The target is a phage head-tail adapter protein from Bacillus, or possibly one domain of it. Its binding site spans a helix, strands and loops, mixing hydrophobic side chains with positively charged ones.

Target sequence: MKKISKLNRRLIFQKKNKVQDEELNWNEAYENVFETWGSIEGFSGSKSDTLVAGALGVKSPKKITIRYREDVAQDMRILHQTGSDEAGEPIYRTFDVMDYNDIENKKKQLEITCNEVGVNG

The starting design is a 93-residue minibinder: GPVEIKVTDEDLKDLKINGSPTVTFIRDGDTLTITINNKTETIPMTTDEIVVTVKDGDTEKTVRENLKKNKTLFIGIERDEDGTIEAVKETIQ

Folding the sequences together gives this model.
Amino acid sequence: MKKISKLNRRLIFQKKNKVQDEELNWNEAYENVFETWGSIEGFSGSKSDTLVAGALGVKSPKKITIRYREDVAQDMRILHQTGSDEAGEPIYRTFDVMDYNDIENKKKQLEITCNEVGVNG
Amino acid sequence: GPVEIKVTDEDLKDLKINGSPTVTFIRDGDTLTITINNKTETIPMTTDEIVVTVKDGDTEKTVRENLKKNKTLFIGIERDEDGTIEAVKETIQ
């Protein structure tokens, strides 16, 4: 478990929905569901972390830790605002949720395995 | 002088169970929108300095920040099992 003071980034959790437009095409739409405090870490390169990343097939794996909650789903996206552009529009790091785990089954913290979008390495 | 805000036990009382109690200060130009427990209040903010005092029983914590236009200050309050403030955390995004 992480020290609660390390959950010090403000994160936005979004739900991905498929919606049908006027021409009967299916499109993705994103809806804010909640905001919470969390941490964002890269995978350590440990054998355990490497096996998890390989099993999930993610290219830019990150671990996000939050306080336990029951409304996290694998079809969610996570945003962390890191700045603003010259027009004042937010700049986000964006993470697709791949999996999540109740740490030690204690219902205190969730460890969320994500793929960061737009990161090549 | 700085914009001074006091957040009390009463303000924090009915915050969401999921996640840490959090107070949000959104600066939009020369206004500051304060959100506590889904209630909002908007006040003028024409300087960049903000001082937020969080009082919780016998504990008082002060956050002093430079909150530039179009930034958001988040203040999170972490409690231990006894309900005592364990940490006050902040970030500007």

All structures and effects described here are predictions from a model, unverified by experiment.

At the start, binder Thr22 and Phe74 rest against target Arg10 and Trp37. Binder Glu78 reaches target Ile4 and Arg67, while binder Lys89, Thr91 and Gln93 contribute from the last strand and tail. Each candidate is compared with its parent, the best design so far.

What happens with G19E, in a loop, and I75V, in strand 7?

Prediction: The pair is beneficial, and this candidate becomes the parent. Binder Gly19 only grazes target Arg67, whereas Glu19 hydrogen-bonds to target Thr36 and forms a salt bridge with Arg69. Binder Ser20 also gains a hydrogen bond to target Arg67, while position 75 stays peripheral. An acid plausibly suits this basic patch, though neither edit is tested alone.

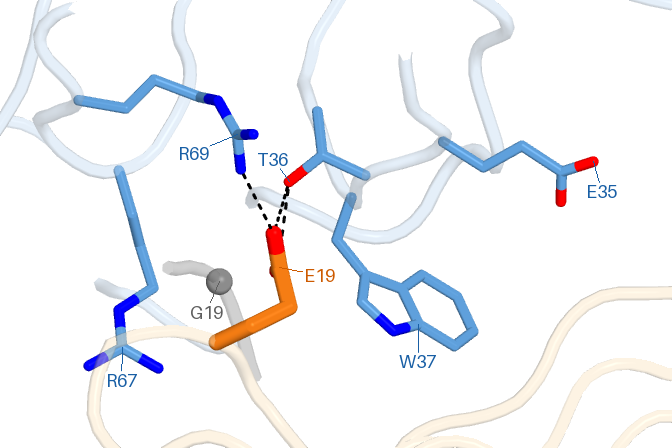
G19E near target Thr36, Arg67 and Arg69, with the old side chain gray, the new one orange and target residues blue. Throughout, dashed lines are the polar contacts of just the one model drawn; the discussion ignores those that don't recur across predictions.

How do the loop edits I17P and S20T fare?

Prediction: They score far below the parent. There, binder Ile17 brushes target Arg67 and binder Ser20 hydrogen-bonds to it. The candidate cannot be placed reliably, so contacts offer no explanation, though proline may restrict the loop.

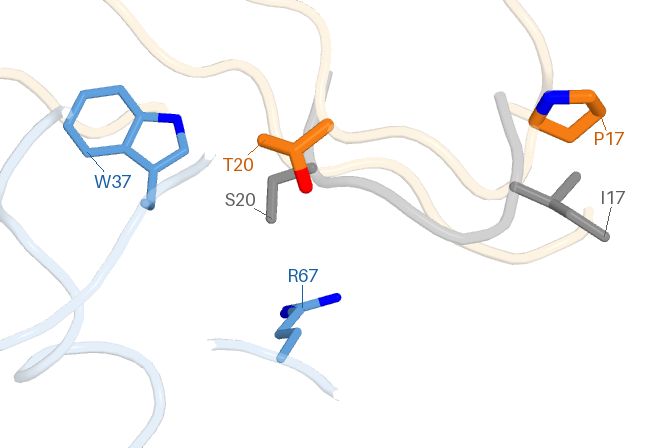
I17P and S20T beside target Trp37 and Arg67.

What about E19D with Q93M, at the binder's tail?

Prediction: The combination is deleterious. The shorter Asp19 loses the bonds to target Thr36 and Arg69. Met93 still lies against target Arg10 and Gln81, but lacks glutamine's hydrogen bonds to target His80 and the Arg10 backbone. Binder Thr22 also lets go of that arginine. Both reach and polarity may matter.

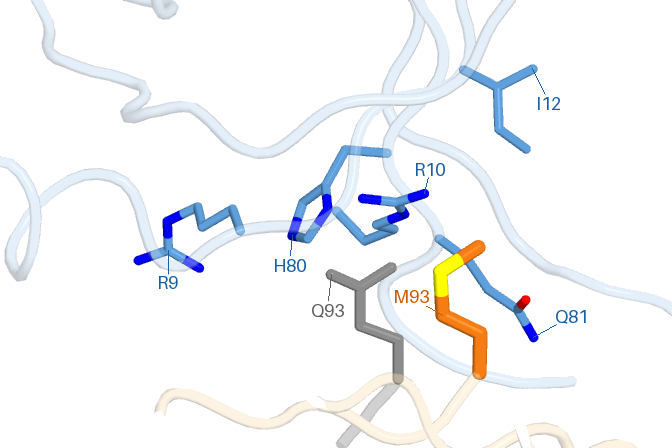
Q93M near target Arg10, His80 and Gln81.

What follows from S20Y and K89D?

Prediction: They strongly destabilize the complex, leaving no dependable pose. In the parent, binder Lys89 lies along target Leu7 and Trp37 and hydrogen-bonds to the Leu7 backbone. Aspartate is shorter and cannot donate that bond, while tyrosine may be too bulky to replace Ser20 beside target Arg67.

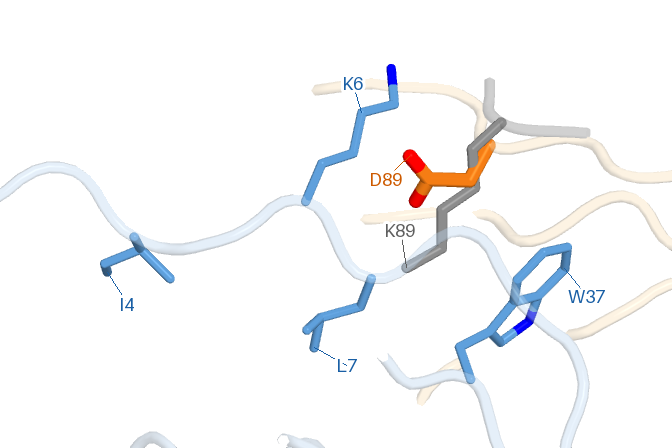
K89D with target Ile4, Leu7 and Trp37.

How does the calculation treat V7I and T91L, both in strands?

Prediction: It disfavors them. Binder position 7 stays off the interface, and Leu91 adds target Arg10 to threonine's contact with Trp37. Binder Glu81 gains a salt bridge to target Lys108, but binder Ser20 and Gln93 lose hydrogen bonds, and Thr22 stops packing against target Trp37. The larger leucine may displace its neighbors.

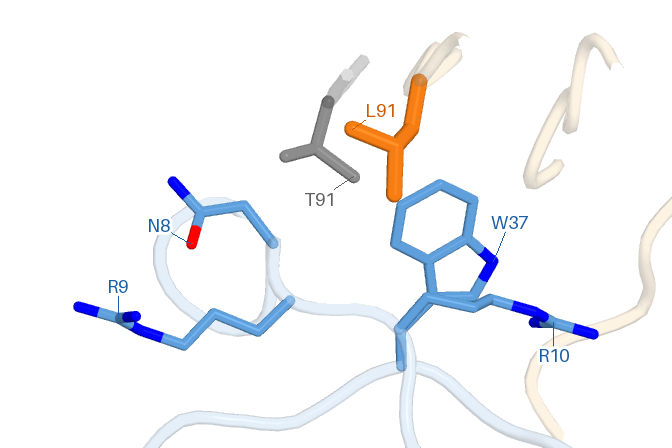
T91L beside target Arg10 and Trp37.

What if E78P and D80L replace two loop acids?

Prediction: The candidate scores far above the parent and takes its place. Pro78 keeps glutamate's contact with target Ile4 but gives up its salt bridge to Arg67. Leu80 also settles against Ile4, where Asp80 has no lasting contact.

The binder shifts: its Arg79 backbone hydrogen-bonds to target Arg67, and its Glu81 pairs with target Lys108. It loses the Glu19 salt bridge and the hydrogen bonds from Ser20 and Lys89. Nonpolar cover for target Ile4 may help outweigh those losses, but the edits share the credit.

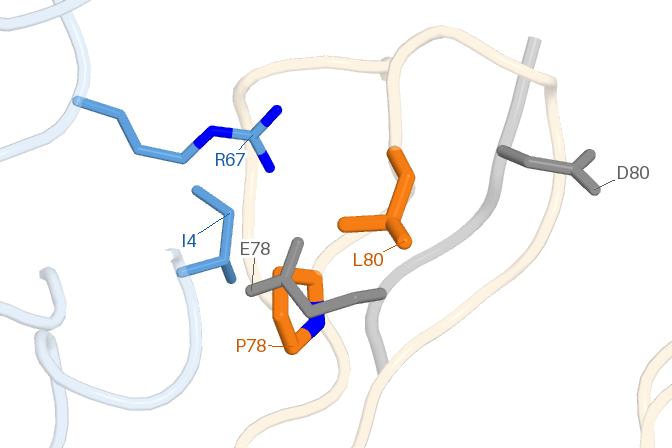
E78P and D80L with target Ile4 and Arg67.

Where do F74Y and L80E lead?

Prediction: They are deleterious. Tyr74 keeps phenylalanine's packing with target Arg10 and Trp37. Glu80 still meets target Ile4, adds Lys3, and hydrogen-bonds to the backbone of Ile4 and Ser5. However, binder Arg79 loses its bond to target Arg67, and binder Ile92 leaves target Gly83. The new polar contacts apparently do not compensate.

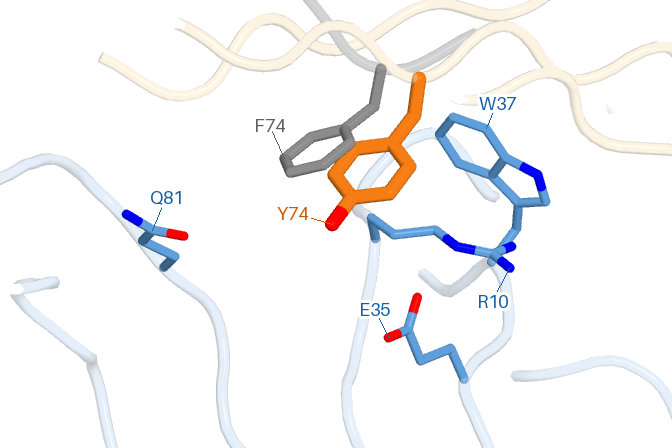
F74Y near target Arg10 and Trp37.

What do V88L and E90P do in strand 8?

Prediction: They are strongly disfavored, and the binding geometry becomes uncertain. In the parent, binder Val88 nestles among target Ser5, Asn8 and Trp37. Binder Glu90 forms a salt bridge with target Arg9 and hydrogen-bonds to His80 and the Arg10 backbone. Proline removes that carboxylate and probably distorts the strand, while leucine may crowd valine's niche.

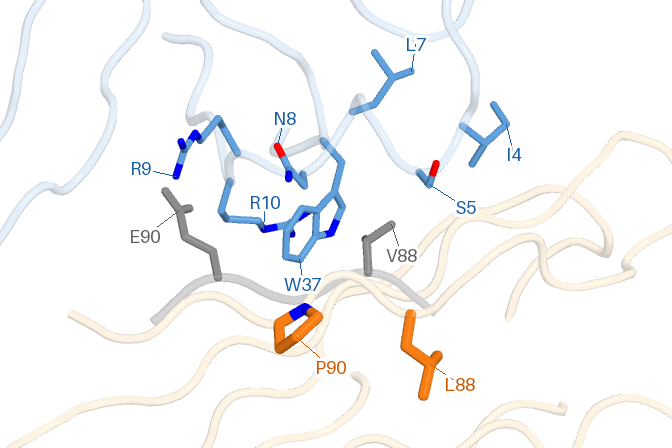
V88L and E90P laid onto the parent's pose, near target Asn8, Arg9, Arg10 and Trp37.

What is the effect of two tryptophans, I17W and I75W?

Prediction: The complex is greatly destabilized. Trp17 turns a glancing contact with target Arg67 into packing and a backbone hydrogen bond, while Trp75, like valine, only skims target Trp37. Binder Val88 loses contact with target Asn8. These changes do not explain so large a drop.

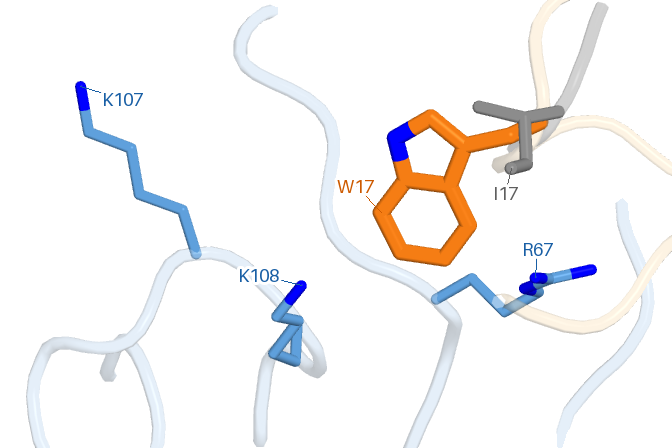
I17W with target Arg67, Lys107 and Lys108.

How do S20T and R79K compare with the parent?

Prediction: They are about neutral and are not kept. Thr20 rests on target Trp37 and hydrogen-bonds to Arg67, both of which serine scarcely reaches in this pose. Lys79 preserves the bond to target Arg67, as expected for one made through the binder's backbone.

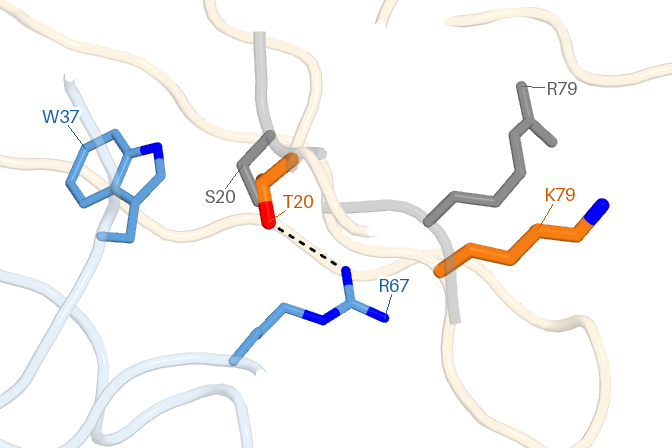
S20T and R79K beside target Trp37 and Arg67.

And two glutamines, S20Q and E81Q?

Prediction: This candidate scores below the parent. Gln20 gains packing with target Trp37, but Gln81 loses the salt bridge and most contact with target Lys108. Binder Ile92 also leaves target Gly83. The missing charge is a plausible cause.

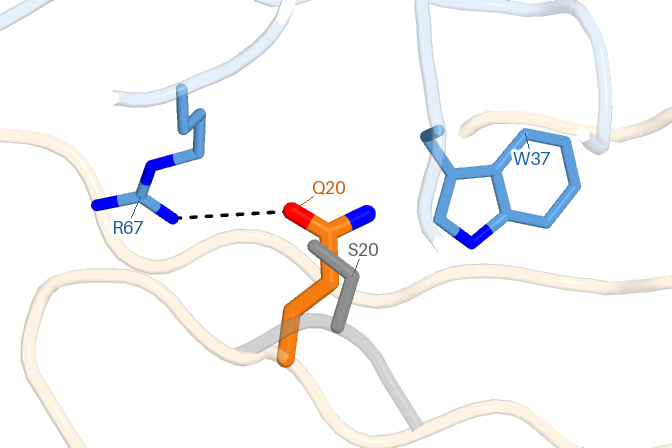
S20Q near target Trp37 and Arg67.

What comes of F74I with E81H?

Prediction: The pair is disfavored. Ile74 still contacts target Arg10 and Trp37, and His81 lies against target Lys108 without the salt bridge. Binder Thr22 loses its hydrogen bond to target Trp37, and binder Val88 its contact with target Asn8. Losing either the phenyl ring or the acid could be responsible.

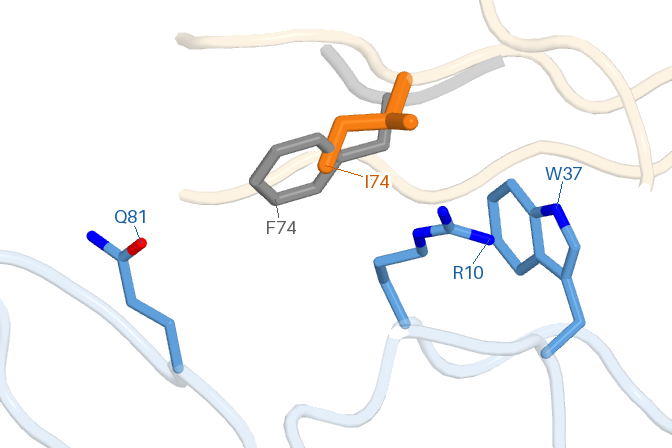
F74I with target Arg10, Trp37 and Gln81.

How do the strand edits D28T and I92V perform?

Prediction: They score about level with the parent, which stays. Binder position 28 has no persistent target contact either way. Val92 retains isoleucine's contacts with target Gln81 and Gly83 and adds Thr82, suggesting that either branched side chain fits.

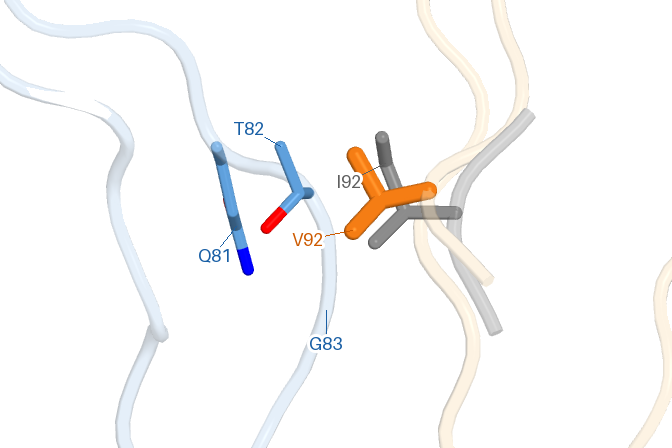
I92V beside target Gln81, Thr82 and Gly83.

What happens when S20T accompanies V88T?

Prediction: The result is strongly deleterious, with no trustworthy placement. Threonine resembles valine in shape but would bring a hydroxyl into the niche by target Ser5, Asn8 and Trp37. Because S20T is tolerated alongside R79K, suspicion falls on V88T, although it is not isolated.

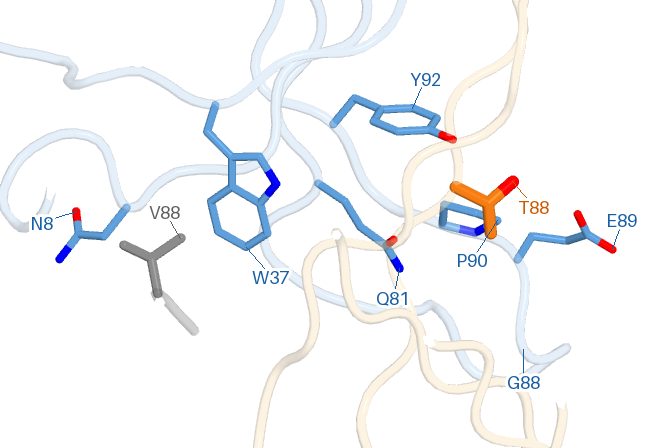
V88T laid onto the parent's pose, with target Asn8 and Trp37.

What about two lysines, F74K and T84K?

Prediction: They score far below the parent, and the model cannot settle on a complex. Binder Thr84 sits in a loop without stable target contact, whereas Phe74 lies against target Arg10 and Trp37. Lysine at 74 would trade aromatic packing for likely repulsion from the arginine.

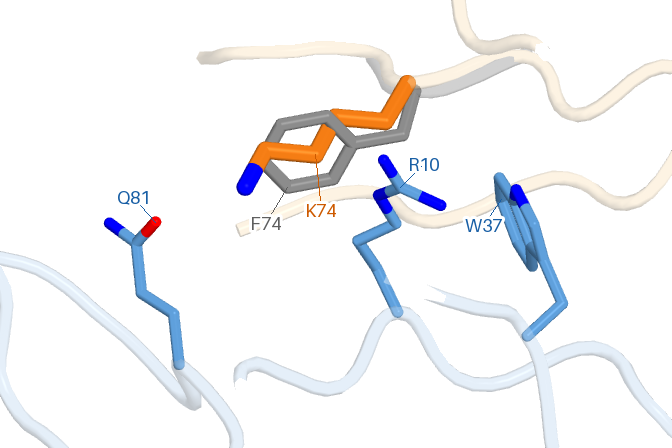
F74K laid onto the parent's pose, near target Arg10 and Trp37.

How does the complex respond to E81Y and Q93T?

Prediction: It is sharply destabilized, and no reliable arrangement emerges. Tyrosine cannot reproduce binder Glu81's salt bridge to target Lys108. Binder Gln93 bonds to target Ser84 backbone to backbone, which threonine could in principle preserve, so its role is unclear.

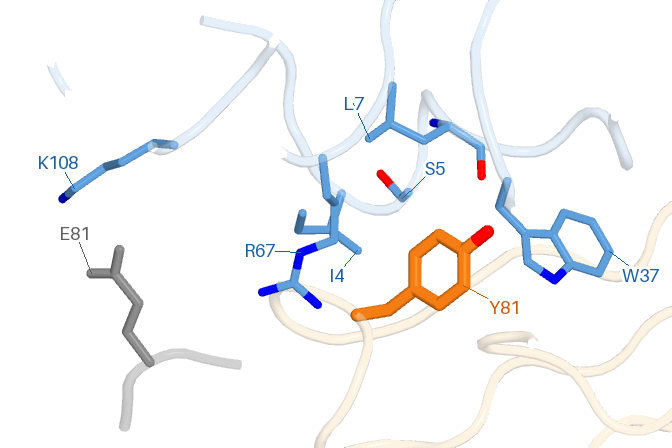
E81Y laid onto the parent's pose, with target Ile4, Arg67 and Lys108.

What do V88E and I92V bring?

Prediction: They are heavily disfavored, with the binder's position unresolved. I92V, by target Gln81 and Gly83, is tolerated alongside D28T. The likelier difficulty is burying a charge where binder Val88 meets target Ser5, Asn8 and Trp37.

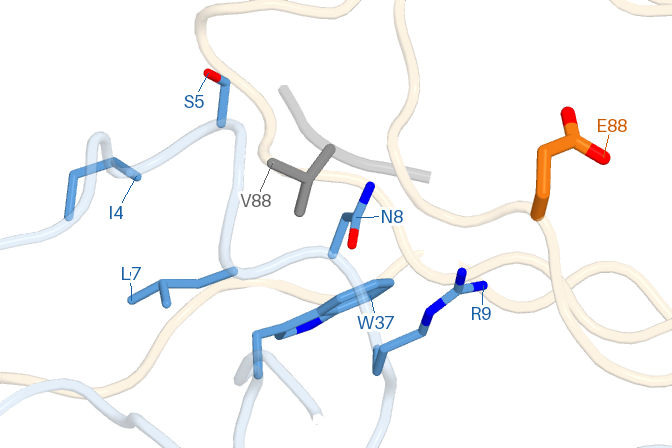
V88E laid onto the parent's pose, near target Ser5, Asn8 and Trp37.

The best design carries G19E, I75V, E78P and D80L. It scores far above the start, and its interface is predicted with confidence.

Final sequence: GPVEIKVTDEDLKDLKINESPTVTFIRDGDTLTITINNKTETIPMTTDEIVVTVKDGDTEKTVRENLKKNKTLFVGIPRLEDGTIEAVKETIQ

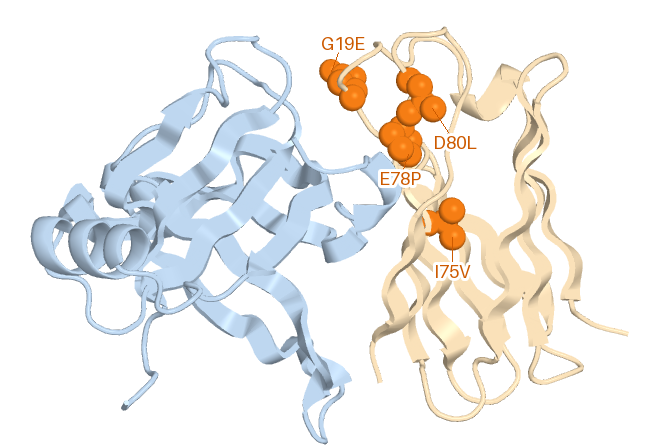
The whole final complex, with the target pale blue, the binder pale orange and side chains that differ from the start as orange spheres.

The predictions favor a binder that covers target Arg10 and Trp37 with a nonpolar ring at position 74 and hydrogen-bonds to both through Thr22. In the binder's loop, they favor nonpolar Pro78 and Leu80 against target Ile4, a backbone at 79 that reaches target Arg67, and an acid at 81 for target Lys108. Along the binder's last strand, they favor a compact nonpolar valine at 88, glutamate at 90 facing target Arg9 and His80, and isoleucine or valine at 92.

Because the edits come in pairs, the cautions are inferences: avoid positive charge at binder position 74, polar or larger residues at 88, proline at 90, and loss of the acid at 81. Extra contacts alone do not ensure better predicted binding, especially when they cost existing ones.